Mutations in a minibinder against a Rotaria kinesin light chain

The starting design is a 63-residue minibinder whose two helices lie against a largely helical surface of kinesin light chain from Rotaria. All structures and effects on binding described here are calculated, not measured.

Target sequence, possibly a single domain: MRQKFLHENYLDLADSYHSIGSLHSDIVNYLKALDFYDRALKISEKTLPENHPVVAATYRDIGTVYNHMGNYSEALKFHDTALKIKENVLPDNHSDIATSCDSIGSVYNNMGNYSKALEFTIKHAK

Starting design: SRKKKKKKAEKARVKAQKILDDVSEILEEIEDDDLDDDELEELLEEAEDAADEVREIAKEIRA

A model of the two together, with the target as the first chain:
Amino acid sequence: MRQKFLHENYLDLADSYHSIGSLHSDIVNYLKALDFYDRALKISEKTLPENHPVVAATYRDIGTVYNHMGNYSEALKFHDTALKIKENVLPDNHSDIATSCDSIGSVYNNMGNYSKALEFTIKHAK
Amino acid sequence: SRKKKKKKAEKARVKAQKILDDVSEILEEIEDDDLDDDELEELLEEAEDAADEVREIAKEIRA
Repeated sequence: MRQKFLHENYLDLADSYHSIGSLHSDIVNYLKALDFYDRALKISEKTLPENHPVVAATYRDIGTVYNHMGNYSEALKFHDTALKIKENVLPDNHSDIATSCDSIGSVYNNMGNYSKALEFTIKHAK
Repeated sequence: SRKKKKKKAEKARVKAQKILDDVSEILEEIEDDDLDDDELEELLEEAEDAADEVREIAKEIRA
């Protein structure tokens, strides 16, 4: 029911900005992707608790864009932020936590730190 | 051919960018206006249809 979608204007708008950011990322428009993710976060901070899963998803996607850009320190920072949010609200073996660990492993792999990459992939694999 | 594939991907990216610009304008209108439920639903459906088109174009770019 899309009408209920807008009854929660700030939540729905944050999802829309997040989706646009992801579409920009898909067409390799990374700076605009980051811009729209930032817009989504600003709306989410007004309407959602800090530990909401939508906030974690946005931080994860920011980390992914930075990884694509080769900015590995920022990628790790944002992926770690997303992981910590998920760990506060999800059980330890949840698949979303494993996905975040895989993302961190990918960044370490791109950095050439293969021991850290393997560590994160194995540590949280199911 | 590689040259034909690169030119097709570039045209697809430009098309997707224009659609995303249109979607961004729709979202700004929704944010700024006091729309009734029918107007709002119509704009959201238009935006979602446009986003779906971009998703298909993105698959072509990545193929």

On binder helix 1, Leu20, Val23, Ser24 and Leu27 cover a mostly hydrophobic strip that includes target Leu13, Ile20, Leu23 and Phe36, while Arg13 and Ala16 meet target Ile27. Binder Gln17 and Glu31 hydrogen-bond to target Asn29 and Tyr17, respectively, and binder Asp21 pairs with target Lys32. From helix 2, Val54 and Arg55 rest against target Leu23, and Arg62 engages target Asp26. Residues belong to the binder unless marked as the target's.

The first variant, Leu40Ala/Ala58Ser, replaces a leucine with no consistent contact and an alanine that grazes target Asp26 and Ile27. It is predicted to be neutral, and the starting design remains the running best. Ala40 only brushes target Phe5 and Ser58 target Asp26, so probably little surface is gained or lost.

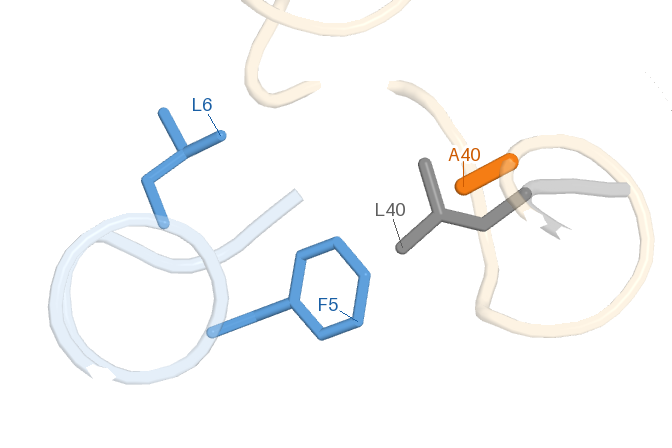
Leu40Ala beside target Phe5 and Leu6, with the old side chain gray, the new one orange and target residues blue. In every panel, a dashed line is a polar contact in that particular model; some don't hold up in repeat predictions, and the text doesn't count them.

Ala51Val/Ala58Thr enlarges two alanines, the first lightly touching target Leu23 and the second target Asp26 and Ile27. Predicted affinity decreases, and the pair is dropped. The variant cannot be placed reliably on the target, so contacts offer no explanation.

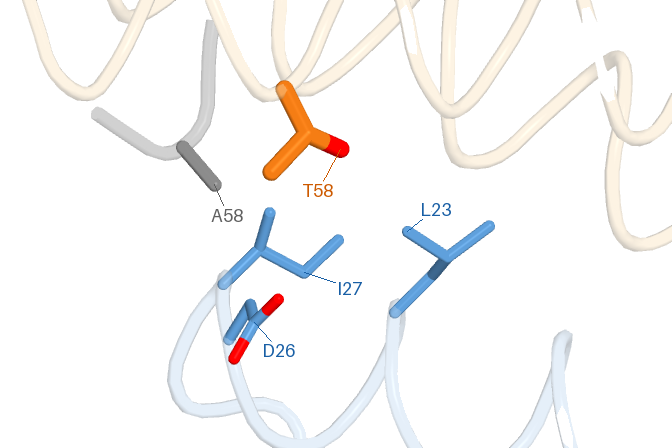
Ala58Thr with target Leu23, Asp26 and Ile27.

In Leu44Arg/Ile61Val, the original leucine has no stable partner and the isoleucine just reaches target Ile27. Predicted affinity is essentially unchanged, and neither mutation is kept. The binder shifts and Val61 settles against target Ile27, while Arg44 remains unengaged, which may be why its charge is tolerated.

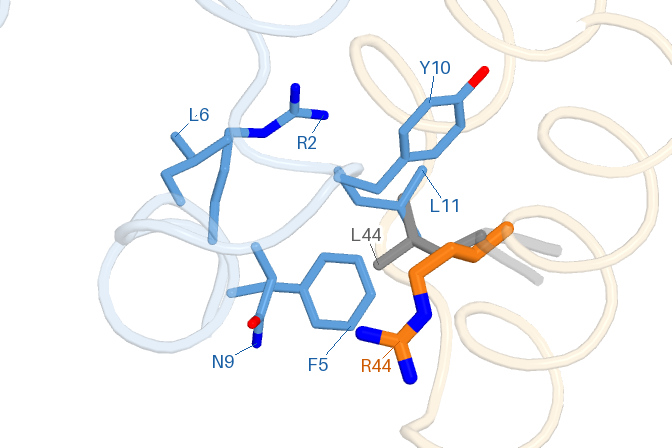
Leu44Arg with target Arg2, Phe5, Leu6, Asn9, Tyr10 and Leu11.

Glu45Asp/Ala51Ile shortens a glutamate that makes no regular contact and enlarges the alanine near target Leu23. The calculation is indifferent, so the starting design stands. Ile51 now lies against target Ser16 and Ile20, Leu44 reaches target Asn9, and Arg55 hydrogen-bonds to target Ser19. Why these additions bring no net benefit is unclear.

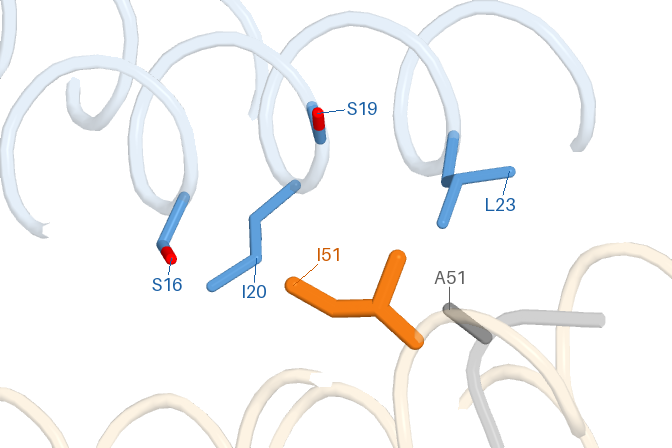
Ala51Ile with target Ser16, Ser19, Ile20 and Leu23.

Leu20Met/Glu31Ile alters the leucine seated on target Leu23 and His24 and the glutamate that touches target Leu13 and hydrogen-bonds to target Tyr17. The variant is expected to be a weaker binder and is discarded. No dependable model of the complex emerges, but isoleucine cannot supply that hydrogen bond, and flexible methionine may fit less snugly than leucine.

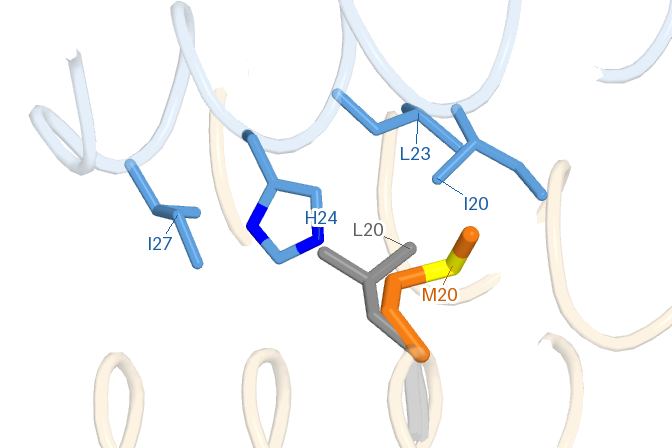
Leu20Met, overlaid on the earlier design's pose, with target Ile20, Leu23, His24 and Ile27.

Leu44Phe/Ala58Val puts larger hydrophobic groups in place of the unengaged leucine and the alanine bordering target Asp26 and Ile27. Predicted affinity increases greatly, making this the running best. Phe44 spreads across target Asn9, Asp12 and Leu13, and Val58 sits against target Asp26, although Arg55 leaves target Leu23. Helix 2 probably buries more surface, but the two contributions cannot be separated.

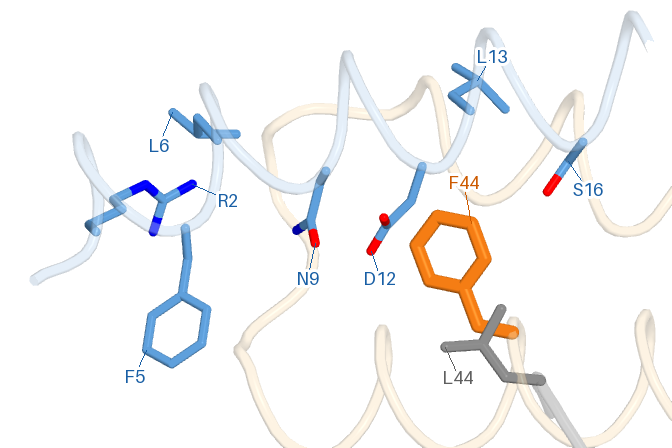
Leu44Phe amid target residues including Asn9, Asp12 and Leu13.

On this background, Leu40Tyr/Phe44Glu changes a leucine that skims target Asn9 and the ring covering target Asn9, Asp12 and Leu13. The predicted effect is negative, and the running best is retained. Tyr40 meets target Asn9 and Asp37 reaches target Met1, but Glu44 sits close to target Asp12. Repulsion between the carboxylates and loss of the ring likely outweigh those gains.

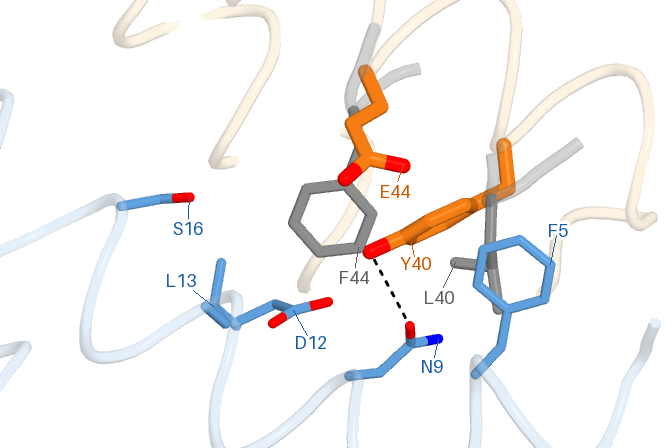
Phe44Glu and Leu40Tyr with target Phe5, Asn9, Asp12, Leu13 and Ser16.

Asp21Glu/Leu27Phe lengthens the aspartate paired with target Lys32 and enlarges the leucine lying on target Leu13, Ser16 and Tyr17. It is disfavored by the calculation and set aside. Glu21 loses the salt bridge, whereas Phe27 keeps the leucine's partners and adds target Ile20. The broken ion pair is a plausible cause, though crowding by the ring may contribute.

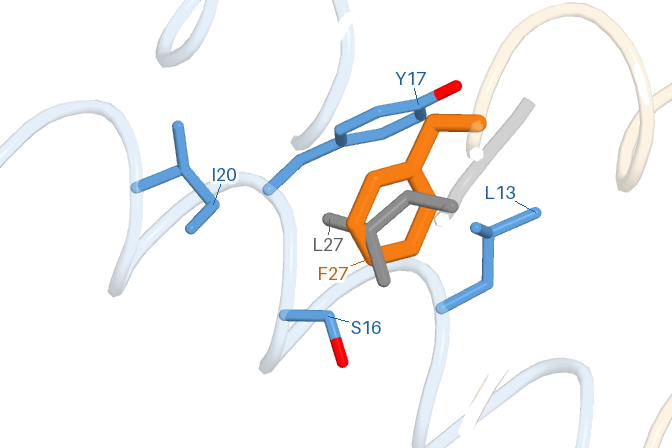
Leu27Phe with target Leu13, Ser16, Tyr17 and Ile20.

Glu28Met/Phe44Arg replaces a glutamate that, in the running best, forms a salt bridge with target Arg39, together with the ring over target Asn9, Asp12 and Leu13. The pair is predicted to be strongly deleterious and is not kept. The binding geometry is uncertain, but giving up both an ion pair and aromatic packing could account for the decline.

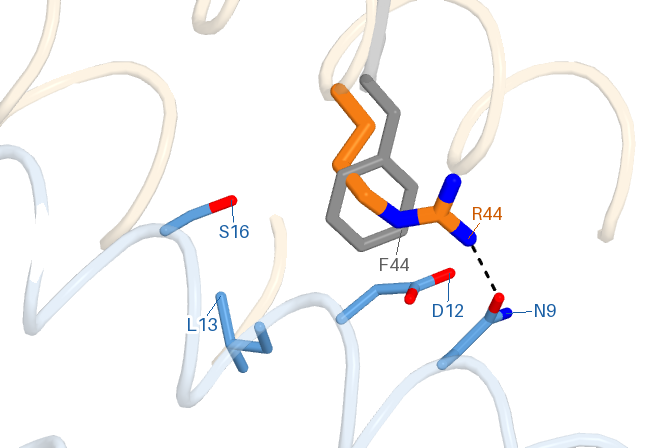
Phe44Arg with target Asn9, Asp12, Leu13 and Ser16.

Asp37Asn/Ala51Ile neutralizes an aspartate resting on target Phe5 and again enlarges the alanine at the edge of target Leu23. It is predicted to be beneficial, and both mutations are carried forward. Asn37 has no persistent contact here, while Ile51 fits against target Ser16, Ser19 and Ile20. Filling that space is the likely advantage, although Ala51Ile was neutral alongside Glu45Asp, so the background or the accompanying mutation may matter.

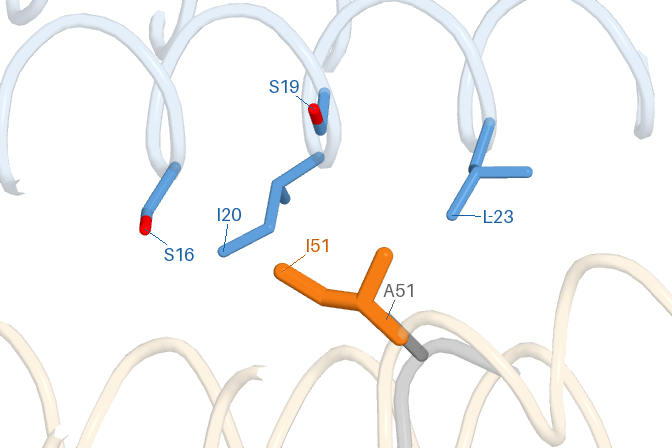
Ala51Ile beside target Ser16, Ser19, Ile20 and Leu23.

Phe44Thr/Arg62Asn substitutes smaller polar residues for the ring on target Asp12 and Leu13 and the arginine paired with target Asp26. Predicted affinity decreases, leaving the running best in place. Neither new side chain holds a contact and the binder shifts, suggesting that helix 2 has lost support at two distant points.

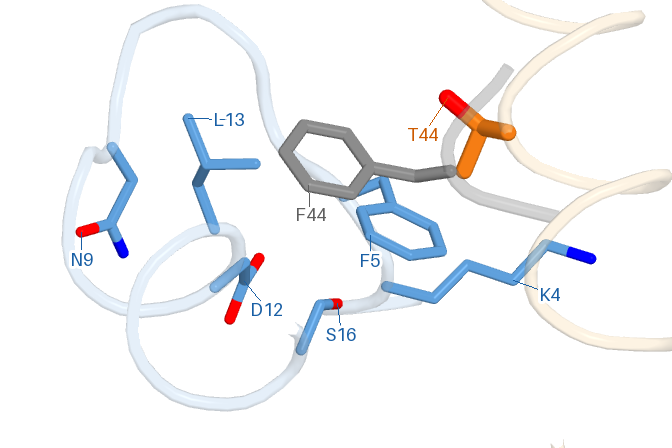
Phe44Thr with target residues including Asn9, Asp12 and Leu13.

Val23Ala/Asp32Asn trims a valine lying against target Ile20 and removes the charge from an aspartate with no regular partner. The calculation favors this variant, which becomes the running best. Ala23 retains only a glancing contact with target Ile20, and Asn32 stays unengaged. The contacts do not explain the gain; relief of crowding and a less negative binder surface are both possible.

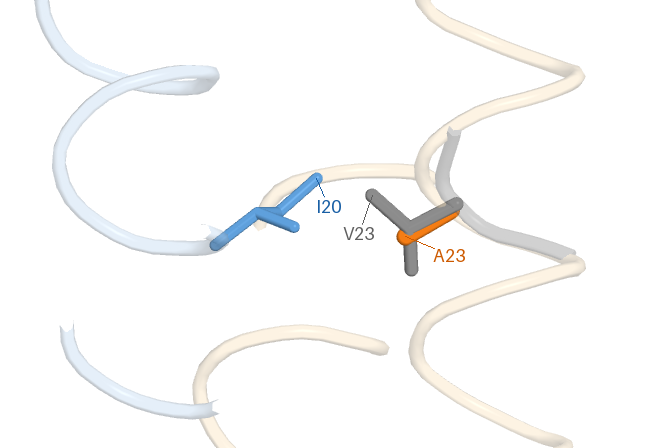
Val23Ala next to target Ile20.

Ser24Ala/Glu41Ala changes the serine facing target Phe36 and a glutamate without a lasting contact. The predicted effect is negligible, and the pair is not adopted. Ala24 still meets target Phe36, suggesting that the hydroxyl is dispensable. Elsewhere, Ile30 gains target Phe5 and Asp34 gains target Arg2, while Phe44 loses target Asn9.

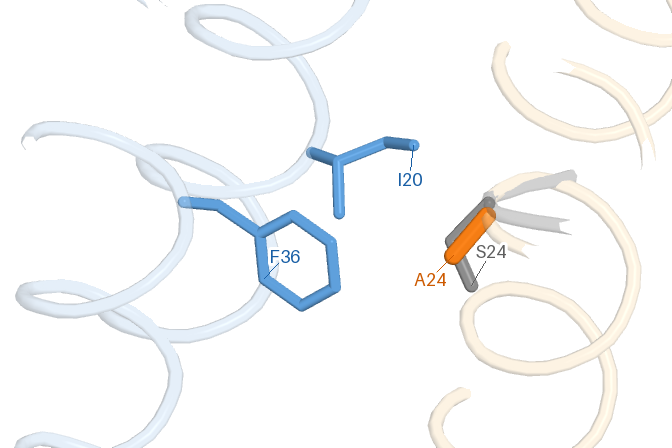
Ser24Ala with target Ile20 and Phe36.

Ile51Pro/Arg62Leu replaces the isoleucine on target Ser16, Ser19 and Ile20 and the arginine that bridges to target Asp26. A much weaker binder is expected, and it is rejected. Pro51 touches target Leu23 instead, and Leu62 finds no partner. Helix 1 gains contacts with target Leu13 and Tyr17, but Leu20 and Leu27 leave target Ile20, and Arg55 loses its hydrogen bond to target Ser19. Proline probably distorts helix 2, compounding the loss of the salt bridge.

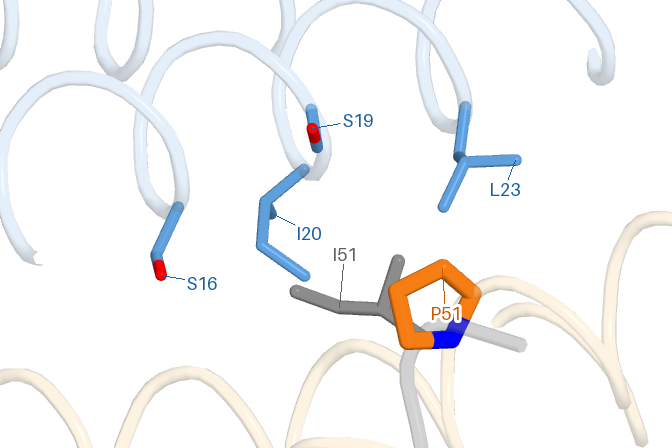
Ile51Pro with target Ser16, Ser19, Ile20 and Leu23.

Leu35Gln/Val58Ser puts polar groups in place of a loop leucine with no consistent contact and the valine against target Asp26. Predicted affinity decreases sharply, so neither is kept. Gln35 remains unengaged, and Ser58 hydrogen-bonds to target Asp26. That bond, formed in competition with water, may be a poor substitute for valine's packing, and Leu35 may also help stabilize the binder's own fold.

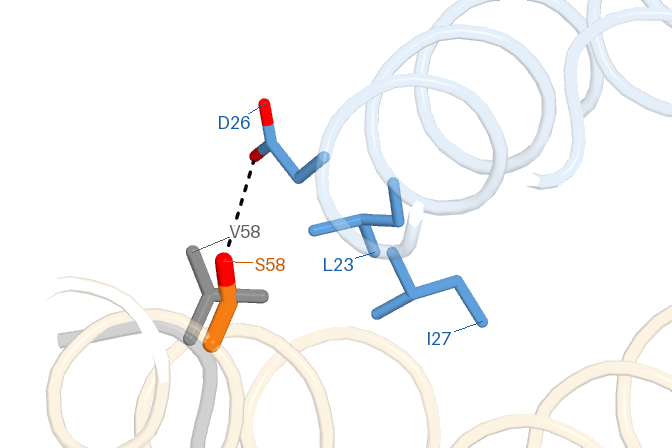
Val58Ser with target Leu23, Asp26 and Ile27.

Glu48Phe/Val54Lys alters a glutamate that grazes target Ser16 and the valine seated on target Leu23. It is heavily disfavored by the calculation and goes no further. No reliable placement is found, but a charged lysine would plausibly be costly against a hydrophobic leucine. An effect of Phe48 cannot be excluded.

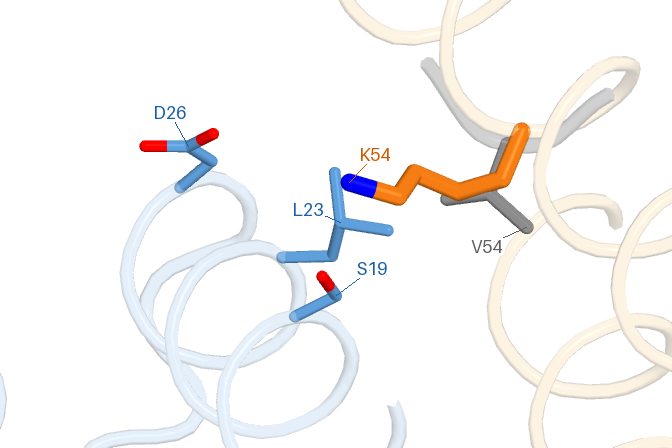
Val54Lys, overlaid on the earlier design's pose, with target Ser19, Leu23 and Asp26.

Gln17Ser/Leu40Thr shortens the glutamine hydrogen-bonded to target Asn29 and the leucine that skims target Asn9. This variant is predicted to be neutral, and the running best stays. Ser17 preserves the hydrogen bond, which probably explains the tolerance. New contacts of Thr40 with target Phe5 and Ile30 with target Leu13 bring no evident advantage.

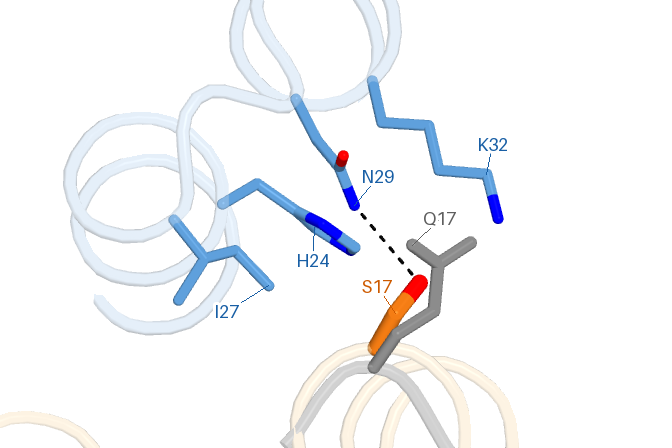
Gln17Ser with target His24, Ile27, Asn29 and Lys32.

Gln17His/Ile51Leu exchanges the same partner of target Asn29 and the isoleucine on target Ser16, Ser19 and Ile20. Predicted affinity holds about level, and the mutations are not retained. His17 lightly touches target His24, Ile27, Asn29 and Lys32, while Leu51 lies against target Ile20 and Leu23, apparently providing comparable hydrophobic cover.

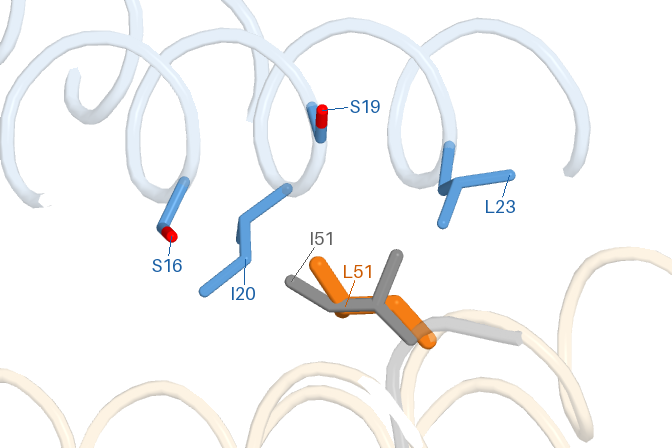
Ile51Leu with target Ser16, Ser19, Ile20 and Leu23.

The best design overall carries Val23Ala/Asp32Asn/Asp37Asn/Leu44Phe/Ala51Ile/Ala58Val and is expected to be a far stronger binder than the starting design. Its interface is modelled with confidence, and in this model Asn37 does rest against target Phe5.

Final design: SRKKKKKKAEKARVKAQKILDDASEILEEIENDDLDNDELEELFEEAEDAIDEVREIVKEIRA

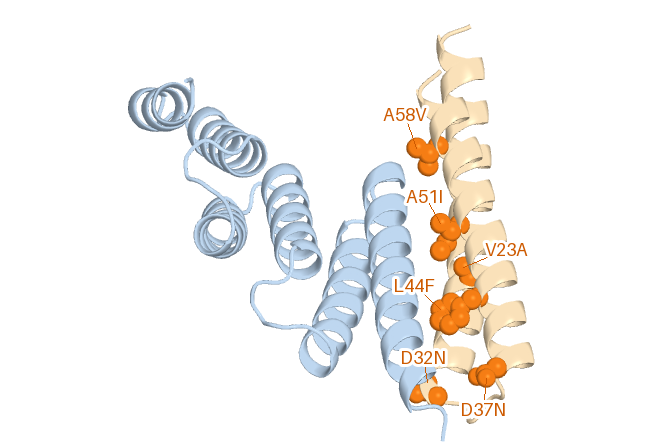
The final complex, with the target pale blue, the binder pale orange and side chains that differ from the start as orange spheres.

The predictions favor a binder that covers the strip formed by target Leu13, Ile20 and Leu23 with both helices, although paired mutations leave individual contributions inferred. Helix 1 supplies Leu20 and Leu27, with small residues sufficing at positions 23 and 24. Helix 2 does best with an aromatic ring at 44, isoleucine or leucine at 51, and compact hydrophobic valines at 54 and 58.

Around this core, the calculations favor keeping the salt bridges of Asp21 to target Lys32, Glu28 to target Arg39 and Arg62 to target Asp26, along with the hydrogen bond from Glu31 to target Tyr17. Position 17 accepts several polar side chains. The changes to avoid, by the same predictions, are charged or small polar replacements for Phe44, proline at 51, lysine at 54 and hydroxyl-bearing residues in place of Val58.